Q: What is the target, and where does the binder sit?

A: It is UPF0147 protein MTH_1407 from Methanothermobacter thermautotrophicus. A 91-residue minibinder lays its second and third helices against a helical patch on it. Every structure and binding effect described here is computed rather than measured.

Q: Here is the target sequence: MNINIILYSSRIQQGGLNMSNETFNRVSEILRHIMEDNSVPRNIRRAAEESNEILNNPDEDSTVRASTVISILDEISNDPNIPIHARTLVWEILSELESIRE

And the starting binder, our first baseline: MRRLVEEFLKKADEAEEEAKRLPPPDQRIVDRLLRISRMIIAEIDRRPPEVVAEQLAHAVSVIERLAPRLPHRRGVLELIEASKAIIEGLQ

Structure prediction before any mutation:
Amino acid sequence: MNINIILYSSRIQQGGLNMSNETFNRVSEILRHIMEDNSVPRNIRRAAEESNEILNNPDEDSTVRASTVISILDEISNDPNIPIHARTLVWEILSELESIRE
Amino acid sequence: MRRLVEEFLKKADEAEEEAKRLPPPDQRIVDRLLRISRMIIAEIDRRPPEVVAEQLAHAVSVIERLAPRLPHRRGVLELIEASKAIIEGLQ
Repeated sequence: MNINIILYSSRIQQGGLNMSNETFNRVSEILRHIMEDNSVPRNIRRAAEESNEILNNPDEDSTVRASTVISILDEISNDPNIPIHARTLVWEILSELESIRE
Repeated sequence: MRRLVEEFLKKADEAEEEAKRLPPPDQRIVDRLLRISRMIIAEIDRRPPEVVAEQLAHAVSVIERLAPRLPHRRGVLELIEASKAIIEGLQ
């Protein structure tokens, strides 16, 4: 099982790879963890789901995808009801996406 | 531990001042790091040490990945070292 996941990942685009693709994969993994964590408030889980769908839209420009997700998550990052572990994950996502935007 | 926290807070203030020279996206990265790491440290006496260490190590790992992209990063690097000293002290 895990061997097939590794081989599948190595078969994804090799030429022309940049840090945006690796970053989006990492961000998508974090978003999935937030979506599935019932200790996280529903509005935050829904924002994570929407963000993940946006990042995985292959027809949208990567800069537009990053900017859109930053807008969604930045708004919810001010929610005082987020437990610290989820707030750290949202911060990690925002920081990763900010490093892509110029 | 008290001295390590005081050193951390000093380095956080210095990193905050250095961050004012960064382009806006980079300044936002550092400001968010400072906000979350200060929140973690503020709860150091109320939470299990392994939880504090794990959360702080997470923040450190993220910023270590991002720090090479920062044009002015000495303050951030020193904050990382102060954070690692706290993590070591908690183990």

Are the binder swaps R32L and R47K tolerated without loss of affinity?

A: No, predicted affinity falls sharply, so neither is kept. In helix 2, R32 forms salt bridges with target D74 and E98 and rests against target W91 and L94, while loop residue R47 grazes target I84. Leucine cannot make those bridges, but the variant has no reliable placement, leaving the cause uncertain.

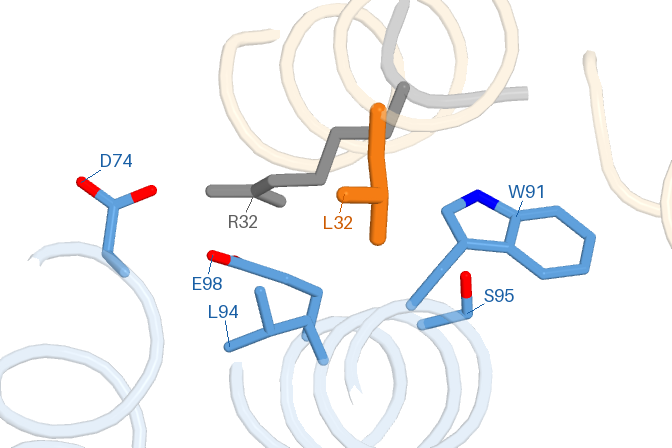
R32L beside target D74, W91, L94 and E98, with the old side chain gray, the new one orange and target residues blue. Throughout, dashed lines are the polar contacts of just the one model drawn; some don't hold up in repeat predictions, and the text doesn't count them.

Q: Would P25R with R32L count as affinity-maturing?

A: Yes, predicted affinity rises greatly, and this becomes the baseline. In helix 2, P25 only skims target E98 and R101, whereas R25 lies against E98. L32 trades the salt bridges for packing against target W91, L94 and S95, a largely nonpolar patch suited to leucine. Since R32L appears in both a large loss and a large gain, its partner swap seems to matter, though neither swap is isolated.

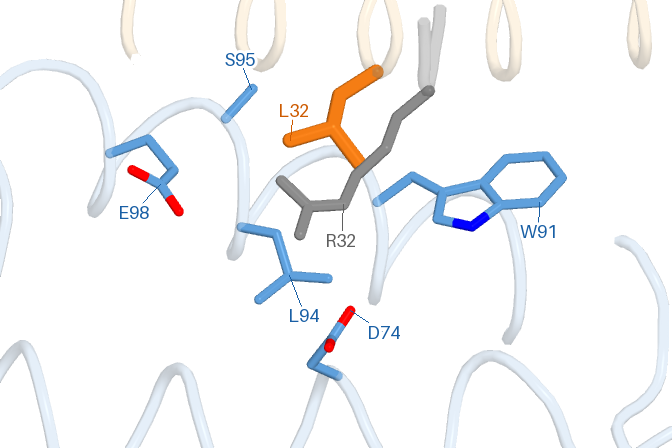
R32L among target D74, W91, L94, S95 and E98.

Q: Weaker or stronger: the binder with R28Y and L33A?

A: Much weaker, by prediction, so the baseline stands. Both are in helix 2. R28 pairs its charge with target D74 and E98, while neutral Y28 hydrogen-bonds to D74 and meets target L94. L33 hardly reaches target S95, but A33 presses on target W91, and the binder shifts. Lost charge pairing or the new position could be responsible.

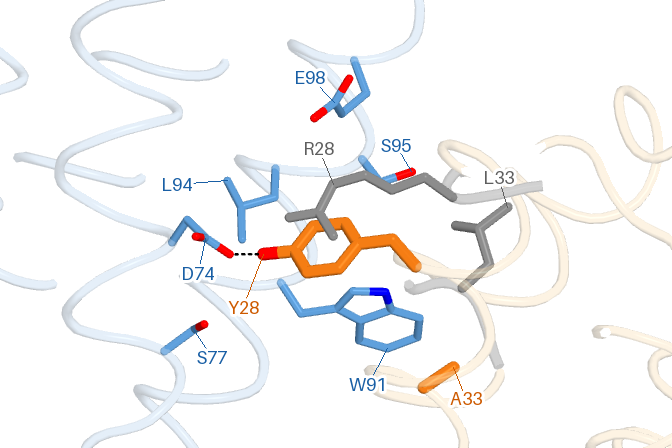
R28Y and L33A with target D74, W91, L94, S95 and E98.

Q: Can the L33G variant out-bind the baseline?

A: Yes, slightly, in the prediction, and it becomes the baseline. A faint contact with target S95 gives way to a faint one with target W91. The binder shifts, its I29 gaining a backbone hydrogen bond to W91 and its R25 a salt bridge to target E98. Removing the side chain may let helix 2 settle more favorably.

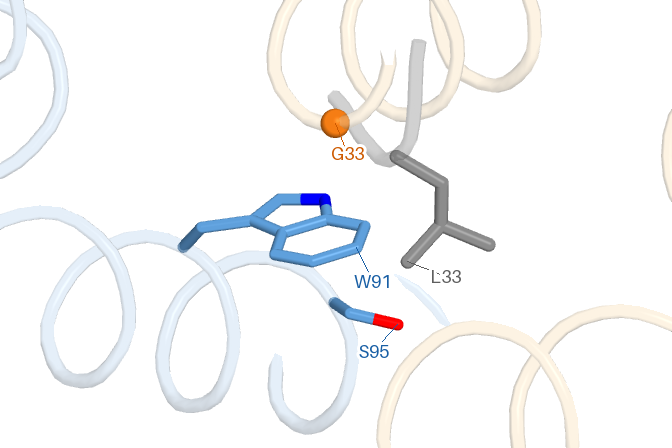
L33G near target W91 and S95.

Q: If the baseline acquires D26L, R35Q and I63G, which way does binding move?

A: Slightly upward, by prediction, and all three carry forward. In helix 2, D26 has no lasting contact, while L26 brushes target E98. R35 hydrogen-bonds to target N78 and the backbone of target S77 but sits near positively charged target R87, which Q35 merely grazes. In helix 3, G63 gives up most of isoleucine's contact with target W91. Less charge repulsion may help, but no single swap can take the credit.

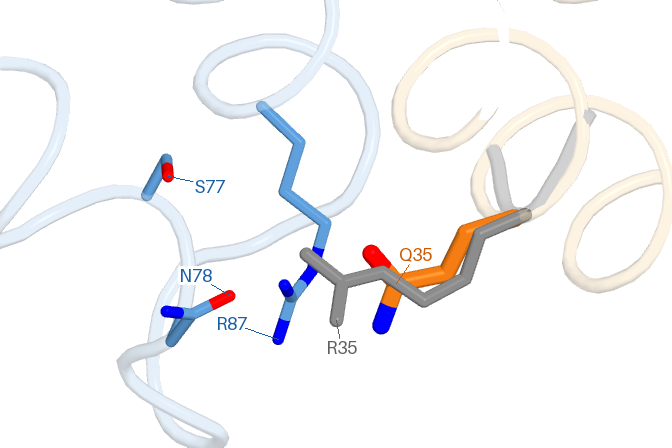
R35Q with target S77, N78 and R87.

Q: Does the binder tolerate V62F with R69T?

A: No, much of its predicted affinity is lost, and the baseline stays. In helix 3, V62 nestles against target W91 and E92; F62 keeps both and reaches target Y8. R69 hydrogen-bonds to target S95 and leans on target S99, whereas T69 holds neither. The bulky ring, the lost contacts or both may be costly.

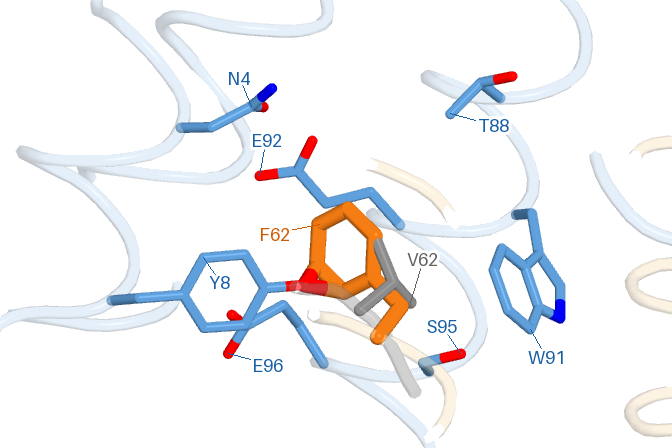
V62F with target Y8, W91 and E92.

Q: Is G33I an affinity-maturing swap?

A: No, it severely erodes predicted affinity, so glycine stays. Isoleucine presses on target W91, which glycine only brushes. Size alone is a poor explanation, since leucine here is only slightly behind glycine. Isoleucine branches next to the backbone and may crowd the tryptophan in a way leucine can avoid.

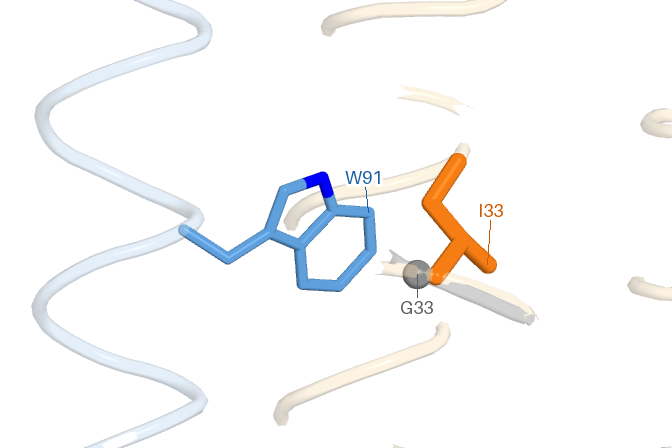
G33I beside target W91.

Q: Is the binder weaker or stronger with R28K?

A: Neither: predicted binding is about level, and arginine stays. Lysine loses arginine's packing against target D74 but preserves the salt bridge, suggesting that either positive side chain serves.

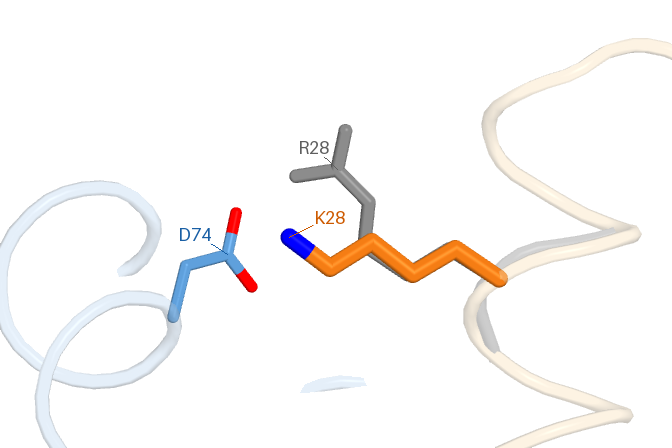
R28K beside target D74.

Q: Can H58N beat the baseline?

A: No, it roughly ties in the prediction and is not kept. In helix 3, H58 rests on target T88 and L89 and hydrogen-bonds to target E92, while N58 just skims T88. The contacts do not explain why that loss costs so little.

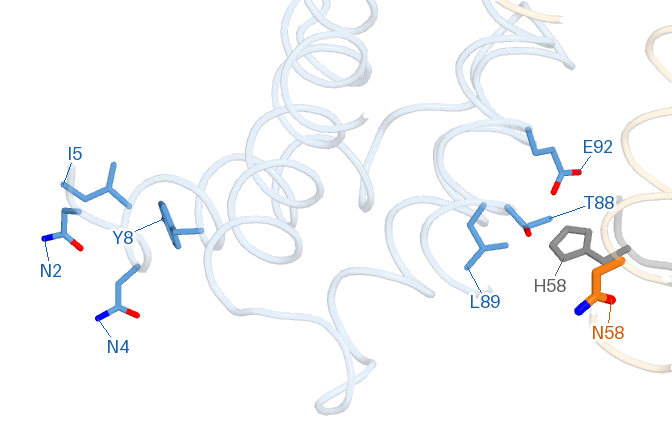
H58N with target T88, L89 and E92.

Q: Suppose the baseline takes on A59I and R69S. Where does binding go?

A: Probably nowhere; the prediction is flat and the baseline holds. In helix 3, I59 firms up alanine's light contacts with target T88 and W91. S69 loses arginine's hydrogen bonds to target S95 but makes one to target S99. The effects may offset each other, or both may be small.

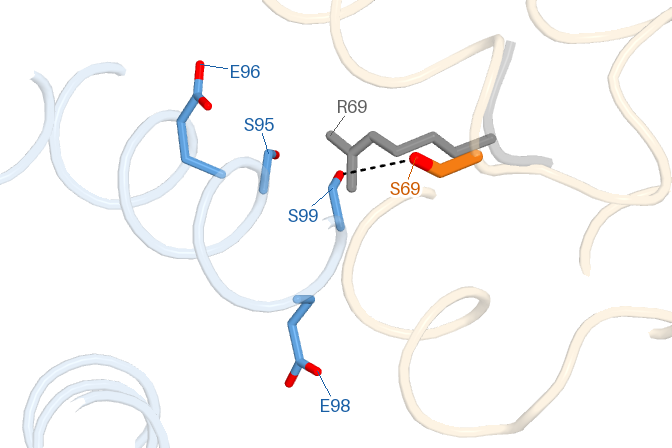
R69S near target S95 and S99.

Q: Are I36D and V62F tolerated together?

A: No, predicted affinity drops steeply, and both are discarded. In helix 2, I36 lies against target R87 and W91, while V62 also covers W91. The variant cannot be placed with confidence, so its contacts are unknown. Burying a charge beside tryptophan is plausibly costly, but V62F, now present in two large losses, is also suspect.

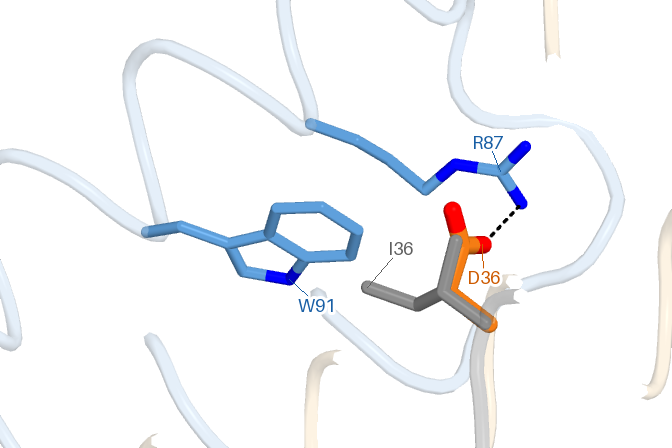
I36D near target R87 and W91, with the old binder overlaid on the new pose.

Q: Would E54H, G63V and R65H mature affinity?

A: No, computed affinity stays about flat, and the baseline is unchanged. All lie in helix 3. Position 54 makes no lasting contact either way, and V63 fills in against target W91, which glycine scarcely meets. H65 rests on target Y8 and R11, giving up arginine's salt bridge to target E96 along with its possible repulsion from target R26. These trades may balance.

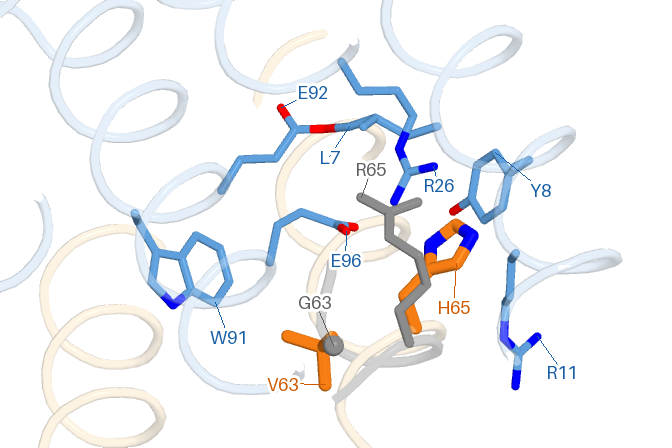
R65H and G63V with target Y8, R11, R26, W91 and E96.

Q: Weaker or stronger with R28N and R69F?

A: Neither, as modelled, so the baseline remains. N28 lets go of target D74, and F69 keeps contact with target S99 without arginine's hydrogen bonds to target S95. Neither arginine seems essential in this setting, which cautions against blaming earlier losses simply on their removal.

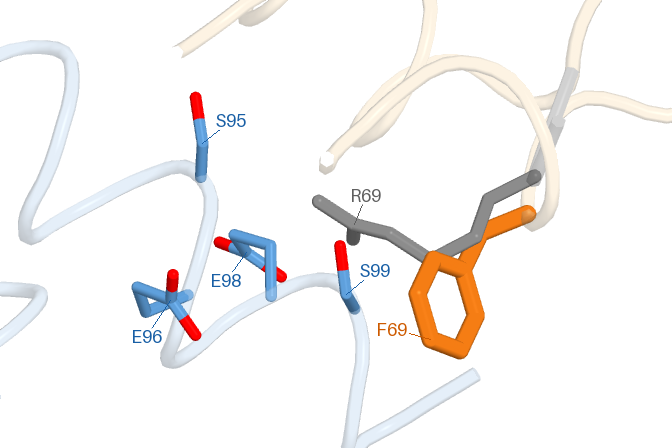
R69F near target S95 and S99.

Q: Can the V62I variant out-bind the baseline?

A: No, it is a predicted tie, and valine stays. Both side chains sit against target W91 and E92, so one extra carbon apparently fits without adding much.

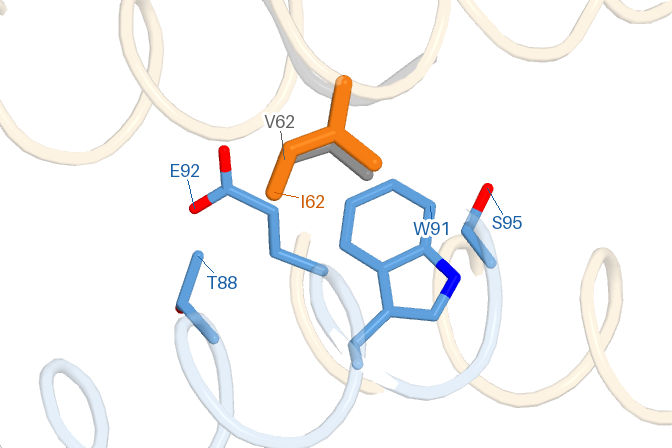
V62I with target W91 and E92.

Q: Which design comes out best overall?

A: The one carrying P25R, D26L, R32L, L33G, R35Q and I63G. It is predicted to bind far better than the start, with a confidently modelled interface. Its sequence is: MRRLVEEFLKKADEAEEEAKRLPPRLQRIVDLGLQISRMIIAEIDRRPPEVVAEQLAHAVSVGERLAPRLPHRRGVLELIEASKAIIEGLQ

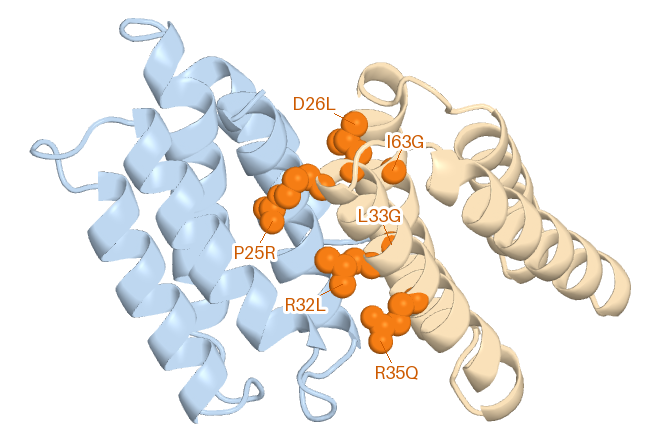
The final complex, with the target pale blue, the binder pale orange and side chains that differ from the start as orange spheres.

Q: What does this target want from a binder?

A: The predictions favor moderate-sized nonpolar side chains around target W91, supplied by binder I29, L32, I36 and valine or isoleucine at 62, with glycine at 33 leaving room. Binder M39 and I40 extend that surface to target I84. At the edge, binder R25 and R28 pair with target E98 and D74, although position 28 accepts lysine and, alongside R69F, asparagine. Binder positions 58, 65 and 69 also allow some variety, with every tolerated residue at 69 still touching target S99.

The predictions most directly disfavor isoleucine at binder position 33. Aspartate at 36, phenylalanine at 62, threonine at 69 and the pairs R28Y with L33A and R32L with R47K also warrant caution, though that evidence comes only from combined swaps.